# Shaping a Small Helical Binder for a DUF2914 Protein

Our target is a DUF2914 domain-containing protein from a Gammaproteobacteria bacterium.

Here is its sequence: MKKIMCALAVTSLCGSMAAMAQDKPSPEEARKVINYYFNGKGQGVIPMEYKLCKEISKIGDTKNECVAEISNKTVAKGEEVYLWMNFLVPAGEKSKILLQYSRKGKVRNTSNISLGGATRFRTWKKIPTATTGDWKVTMVQELENSDMDIGHLEFSVIDAAQ

And here is our starting binder, 63 residues in three helices: SLEEFVEWLEDEIRMTREMIRSGPDTPENRGYLALLRWLRRHAAEHAAAGLTVEELLAWVDSQ

This is the structural model for those sequences.
Amino acid sequence: MKKIMCALAVTSLCGSMAAMAQDKPSPEEARKVINYYFNGKGQGVIPMEYKLCKEISKIGDTKNECVAEISNKTVAKGEEVYLWMNFLVPAGEKSKILLQYSRKGKVRNTSNISLGGATRFRTWKKIPTATTGDWKVTMVQELENSDMDIGHLEFSVIDAAQ
Amino acid sequence: SLEEFVEWLEDEIRMTREMIRSGPDTPENRGYLALLRWLRRHAAEHAAAGLTVEELLAWVDSQ
Repeated sequence: MKKIMCALAVTSLCGSMAAMAQDKPSPEEARKVINYYFNGKGQGVIPMEYKLCKEISKIGDTKNECVAEISNKTVAKGEEVYLWMNFLVPAGEKSKILLQYSRKGKVRNTSNISLGGATRFRTWKKIPTATTGDWKVTMVQELENSDMDIGHLEFSVIDAAQ
Repeated sequence: SLEEFVEWLEDEIRMTREMIRSGPDTPENRGYLALLRWLRRHAAEHAAAGLTVEELLAWVDSQ
């Protein structure tokens, strides 16, 4: 079975092999890379997943994963909540992602993330929860000659006692 | 074209291997490399068969 079991260029001798674990990626991941090339002209980074998150794991093989997603996108005023993001960062890319938080059609807060040095990059930032209302965060990638909107997420901040 | 995509994938594979060799060899970087190799293989097969990007996407969705 030498021919196929060595895809990882592992130092173990089972590796011999030209084998590579022929890990089958999810259709979702594969589609995103295809679209990155054909629709995005191969520039920037690929947002694989992003969501509201109450708790991020610090433990073992789940480190940096979101383990308490807020799937209904509704949070309490003053609650500590994060936008959790998972990017693919093609080799050699360095990117700054601007997070623009808007409410009532106006950008109210901004923050940013620097990406690079890893091809899969999980990161998170606290979202603004001090003001109630219907909010949107937009991820904007700064490119050499333009900015590119690479994703957005809508959420609501409500009074917990009301 | 699919041929150009295969060339891009080959370049990305080369650069990713170089990053792993000179820096962190992590499951995340290995996962990206595996994704690229899988795509390169199947994109090249589709290109050789005269198929289109749309046909590759449909095939990917069926996997």

The site has two parts. A target helix presents Ala30, Val33, Ile34, Tyr37 and Phe38, a largely hydrophobic surface. Next to it, strands and loops supply Leu88 to Ala91 and Gly117 to Arg122.

None of these binders has been made or assayed, so every structure and every effect on binding is a prediction.

## Trial 1

We begin in the binder's first helix with E12Q. Glu12 rests against the target's Pro90 and hydrogen-bonds to the backbone of Ala91.

The substitution is predicted to strengthen binding, and this becomes the working design. Gln12 keeps both interactions and also nestles against Ala91, where binder Met15 takes over from Met19. A neutral amide probably suits this uncharged patch because it is cheaper to strip of water than a carboxylate.

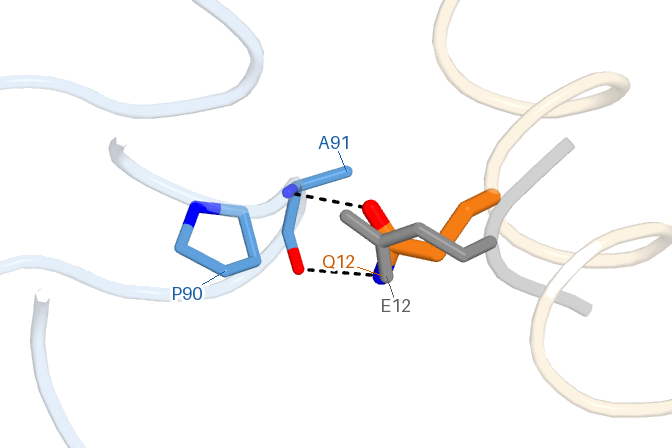
E12Q beside Pro90 and Ala91, with the old side chain gray, the new one orange and target residues blue. Here and below, any dashes link polar atoms that lie close in one sampled model; the text follows the consensus of the predictions, so the two can differ.

## Trial 2

Earlier in that helix, we try E4G. Glu4 only grazes the target's Tyr37.

Predicted binding is essentially unchanged, so Glu4 stays. The glycine backbone hydrogen-bonds to Tyr37, and binder Phe5 reaches target Val33. Glycine's cost to helix stability may offset those gains.

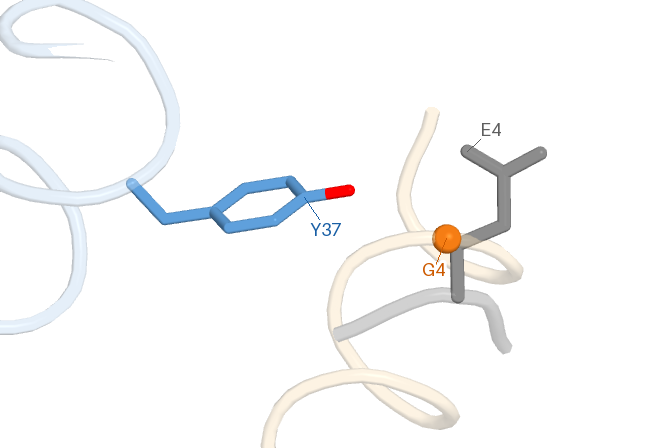
E4G next to the target's Tyr37.

## Trial 3

Now consider Q12N+D61S. Gln12 holds the target's Pro90 and Ala91, while Asp61, in the third helix, forms a salt bridge with target Arg31.

The pair is expected to hurt, and we drop it. Both shorter side chains fall almost out of contact, losing the hydrogen bond and the salt bridge. Either loss could be responsible.

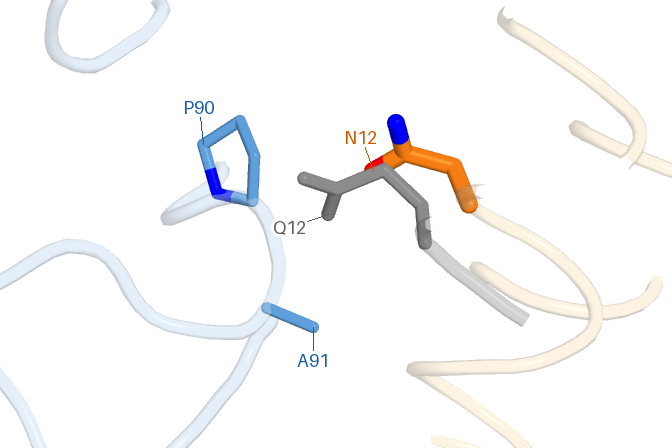
Q12N with the target's Pro90 and Ala91.

## Trial 4

Q12H+L35E changes the same glutamine along with Leu35, a second-helix residue lying against the target's Pro25, Glu29 and Leu88.

This is computed to be strongly unfavorable and is discarded. His12 touches Leu88 and Pro90 but lacks the bond to Ala91. Glu35 leaves Leu88 and brings a negative charge close to Glu29. Repulsion plausibly compounds the missing hydrogen bond.

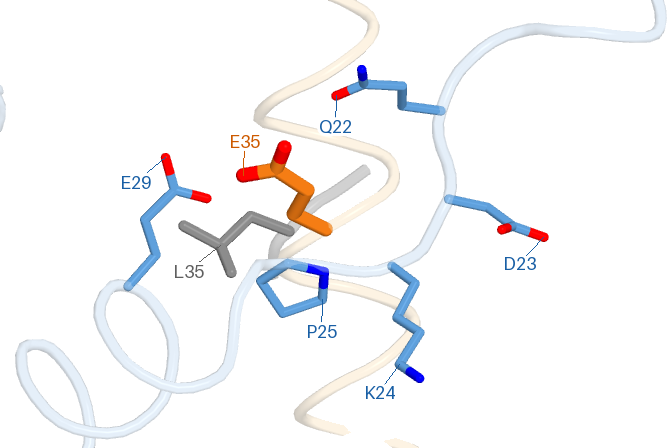
L35E near target Pro25 and Glu29, with the old binder laid onto the new pose.

## Trial 5

Next is N29Y+V60I. Asn29, in the second helix, hydrogen-bonds to the backbone of target Ala118. Val60, in the third, meets target Pro27.

The computed effect is neutral, and the working design stands. Tyr29 leans on the target's Ala118 and Thr119, and Ile60 adds Ala30. The extra packing may simply balance the lost hydrogen bond.

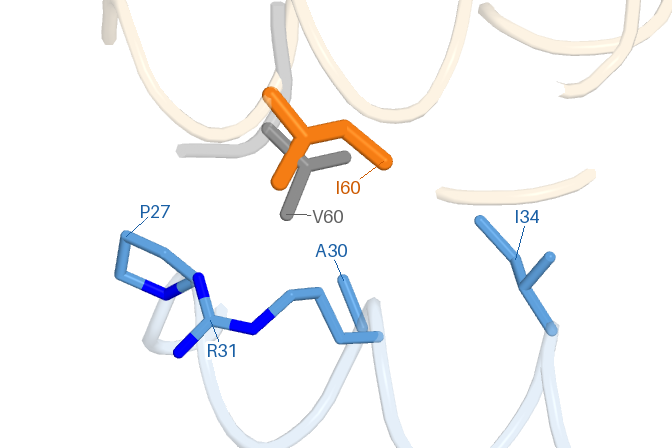
V60I among the target's Pro27, Ala30, Arg31 and Ile34.

## Trial 6

E4G+N29T revisits two binder residues: Glu4, at the edge of target Tyr37, and Asn29, bonded to target Ala118.

Together they are expected to help, and both join the working design. Gly4 again makes its backbone hydrogen bond to Tyr37, while Thr29 only skims Ala118 and Thr119 in this model. E4G alone is neutral, which points to threonine or to the combination, but the contacts don't explain the gain.

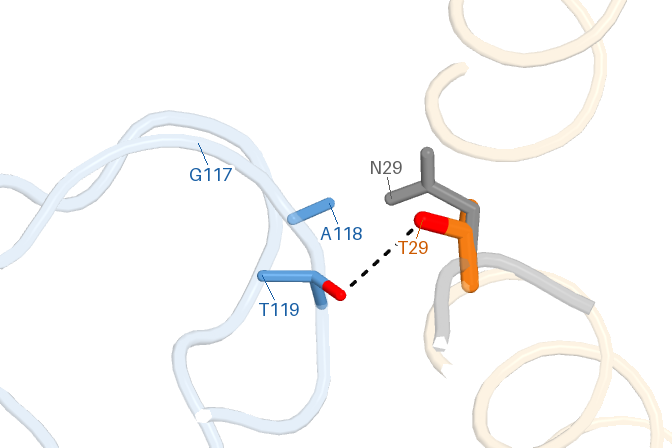
N29T beside the target's Gly117, Ala118 and Thr119.

## Trial 7

What about Q12R+Q63E? Gln12 sits on the target's Pro90 and Ala91, and Gln63, at the binder's tail, has a backbone hydrogen bond to target Lys24.

These substitutions are predicted to weaken binding greatly, so neither stays. Glu63 preserves its bond, but Arg12 finds no lasting partner, and binder Met15 and Met19 lose their hold on the target's Ala91, Gly117 and Ala118. A long, charged residue at position 12 is the likelier cause, though it is not tested alone.

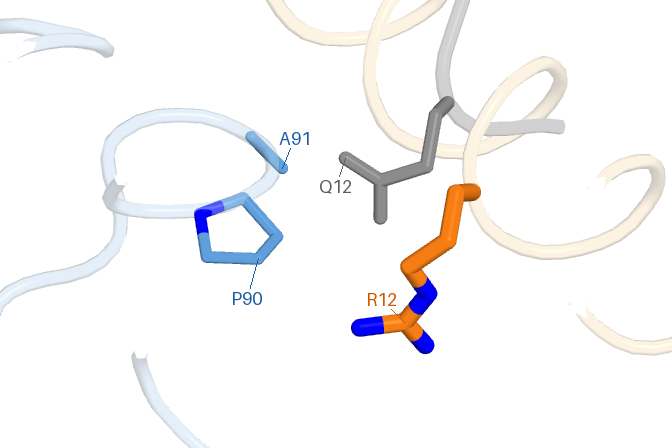
Q12R with the target's Pro90 and Ala91.

## Trial 8

We turn to S1D+E28D. Ser1 hardly reaches the target's Tyr37 and Phe38. Glu28, in the second helix, lies along target Arg120 and forms a salt bridge with Arg122.

The change is computed to be favorable, and we carry both forward. Asp28 keeps those interactions and adds a backbone-to-backbone hydrogen bond with Arg120, while Asp1 remains peripheral. The shorter acid may draw the main chains together, although Asp1 could also contribute.

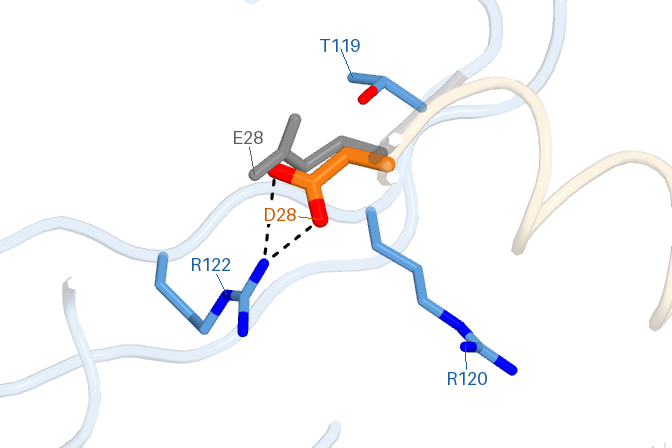
E28D beside the target's Thr119, Arg120 and Arg122.

## Trial 9

R37K exchanges one positive residue for another in the second helix, where Arg37 just brushes target Gln22.

Binding is predicted to stay about level, and we keep arginine. Lys37 makes no persistent contact, suggesting that this position contributes little.

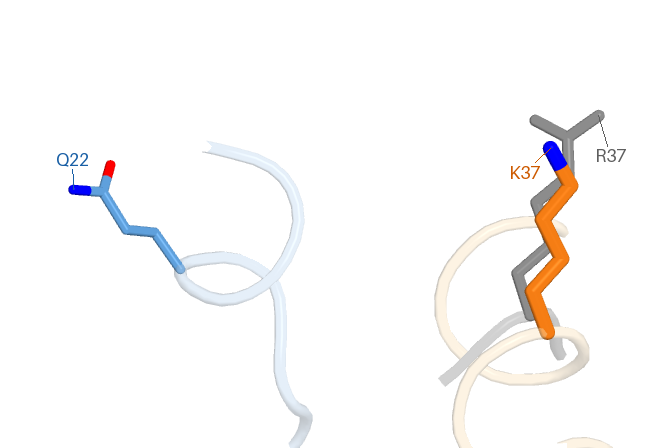
R37K near the target's Gln22.

## Trial 10

F5M+R37V alters that arginine together with Phe5, which spans the target's Val33, Ile34, Tyr37 and Phe38 from the first helix.

We see no appreciable predicted change, and adopt neither. Val37 has no stable contact. Met5 gives up Val33 but retains the others and adds a backbone hydrogen bond to Tyr37. Methionine seems large and hydrophobic enough to stand in for the ring.

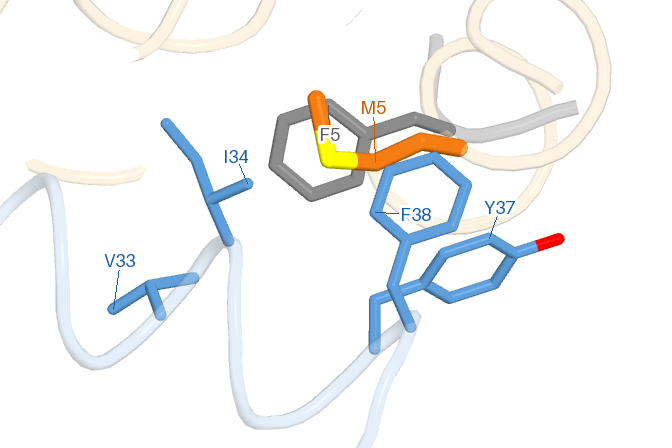
F5M against the target's Val33, Ile34, Tyr37 and Phe38.

## Trial 11

Now take L39D+L56F. Leu39, in the second helix, covers the target's Ala30, Val33 and Ile34. Leu56, in the third, also meets Ile34.

The pair is expected to hurt badly and is set aside. Phe56 still reaches Ile34, but Asp39 retains only Ala30. Contacts shift elsewhere, with binder Gln12 leaving target Pro90. Burying a carboxylate on a hydrophobic surface is probably costly, and the bulkier Phe56 may add strain.

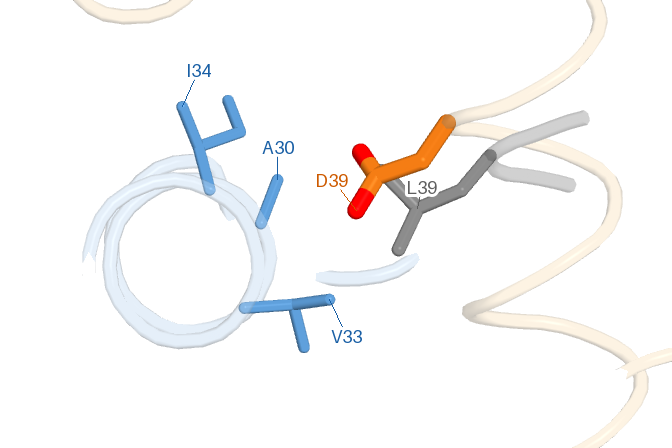
L39D facing the target's Ala30, Val33 and Ile34.

## Trial 12

F5V+L56N concerns the same target helix, where binder Phe5 and Leu56 converge on Ile34.

This is computed to be highly unfavorable, and the working design is unchanged. Val5 holds only target Tyr37, Asn56 scarcely reaches Ile34, and binder Val60 leaves target Pro27. The likely problem is lost hydrophobic coverage, to which both substitutions could contribute.

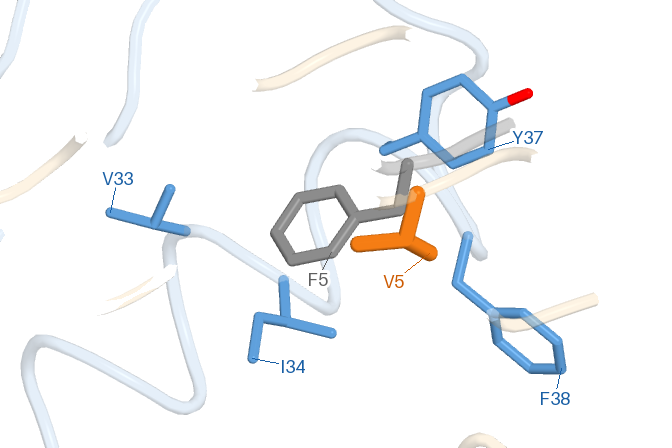
F5V with the target's Val33, Ile34, Tyr37 and Phe38.

## Trial 13

With L56V+Q63D, we replace the leucine touching target Ile34 and the glutamine bonded to target Lys24.

The combination is predicted to weaken binding, so we leave it behind. Val56 is nearly out of range of Ile34, and Asp63 loses the backbone hydrogen bond. Reach may matter at position 56, but we cannot separate the effects.

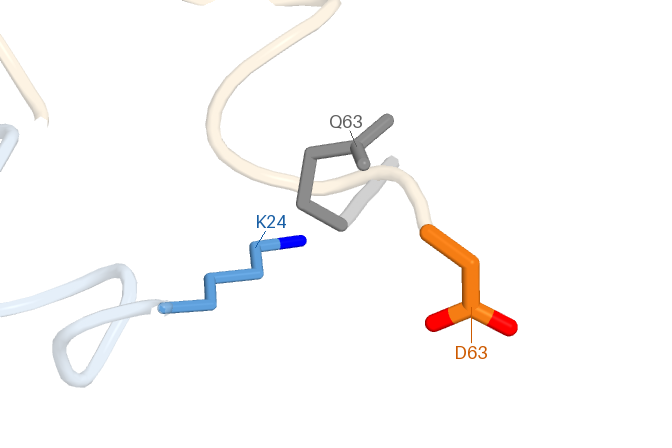
Q63D near target Lys24, with the old binder superimposed on the new pose.

## Trial 14

Y32F+L35Y takes us to the second helix. Tyr32 lies across the target's Leu88, Pro90, Ala118 and Thr119, while Leu35 meets its Pro25, Glu29, Val33 and Leu88.

This is expected to hurt, and neither is kept. Phe32 has the same neighbors as before. Tyr35 gains hydrogen bonds to target Glu29 and Arg120 but leaves Val33, and the binder's tail releases Lys24. Perhaps the new bonds fail to repay those losses, or perhaps the hydroxyl of Tyr32 matters.

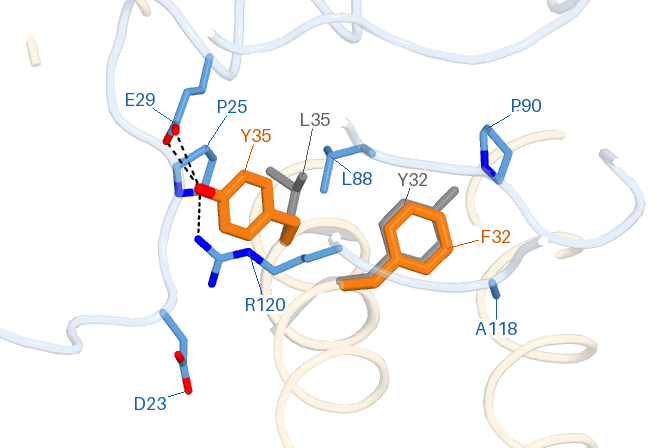
Y32F+L35Y among target residues including Pro25, Glu29, Leu88, Pro90 and Arg120.

## Trial 15

Y32I changes only the tyrosine that bridges the target's Leu88, Pro90, Ala118 and Thr119.

It is predicted to weaken binding sharply, so Tyr32 remains. Ile32 picks up target Arg120 but loses Pro90 and Ala118, and binder Gln12 no longer rests against Ala91. A short, branched side chain apparently cannot span this surface as a flat ring does.

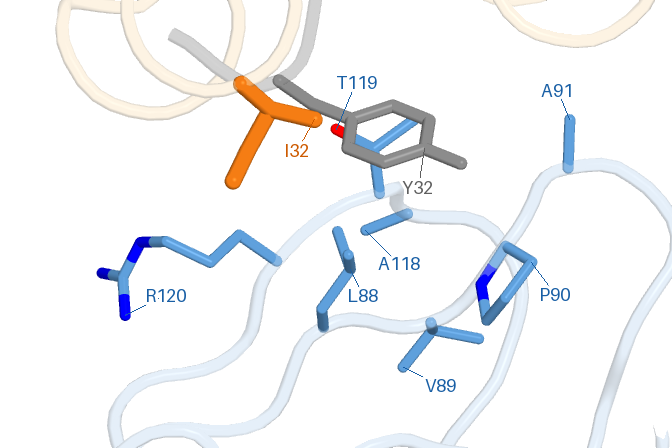
Y32I amid target residues including Leu88, Pro90, Ala118, Thr119 and Arg120.

## Trial 16

L2F sits at the start of the first helix, where Leu2 contacts target Phe38.

The substitution is computed to make little difference, and leucine stays. Phe2 only brushes Phe38. Binder Phe5 gains a backbone hydrogen bond to target Tyr37 while binder Trp38 leaves target Lys24, and these shifts may cancel.

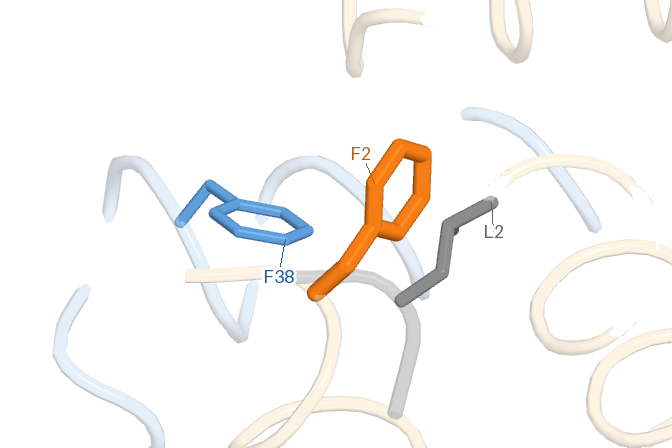
L2F beside the target's Phe38.

## What this target wants

The best design carries S1D+E4G+E12Q+E28D+N29T and is predicted to bind far better than the start.

Its sequence is: DLEGFVEWLEDQIRMTREMIRSGPDTPDTRGYLALLRWLRRHAAEHAAAGLTVEELLAWVDSQ

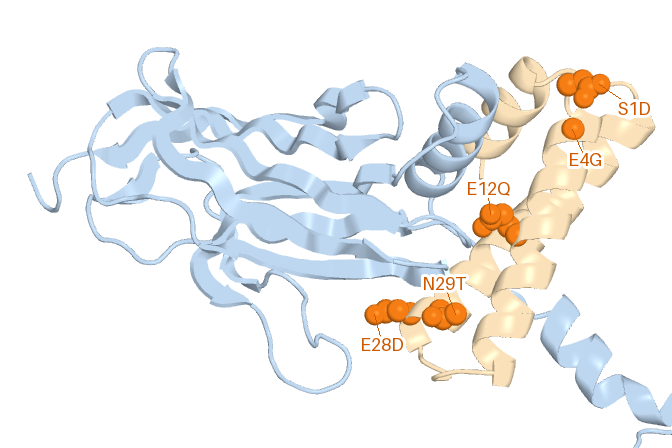
The final complex, with the target pale blue, the binder pale orange and side chains that differ from the start as orange spheres.

Against the target helix, the predictions favor substantial hydrophobic side chains: phenylalanine or possibly methionine at binder position 5, and leucines at 35, 39 and 56. Binder Trp8 also covers this helix, though we never vary it.

Across the strands and loops, they favor neutral Gln12 reaching the backbone of target Ala91, and aromatic Tyr32 spanning target Pro90 and Ala118. Single substitutions support both choices. Paired changes support binder Asp28 beside target Arg120 and Arg122, and Thr29, which does hydrogen-bond to the Ala118 backbone in the final model. They also suggest preserving the links from binder Asp61 and Gln63 to target Arg31 and Lys24. Binder positions 2 and 37 appear tolerant.

The predictions disfavor designs that put acids at binder position 35 or 39, shrink the hydrophobic residues at 5 or 56, remove the ring at 32, or give up the hydrogen bond from 12.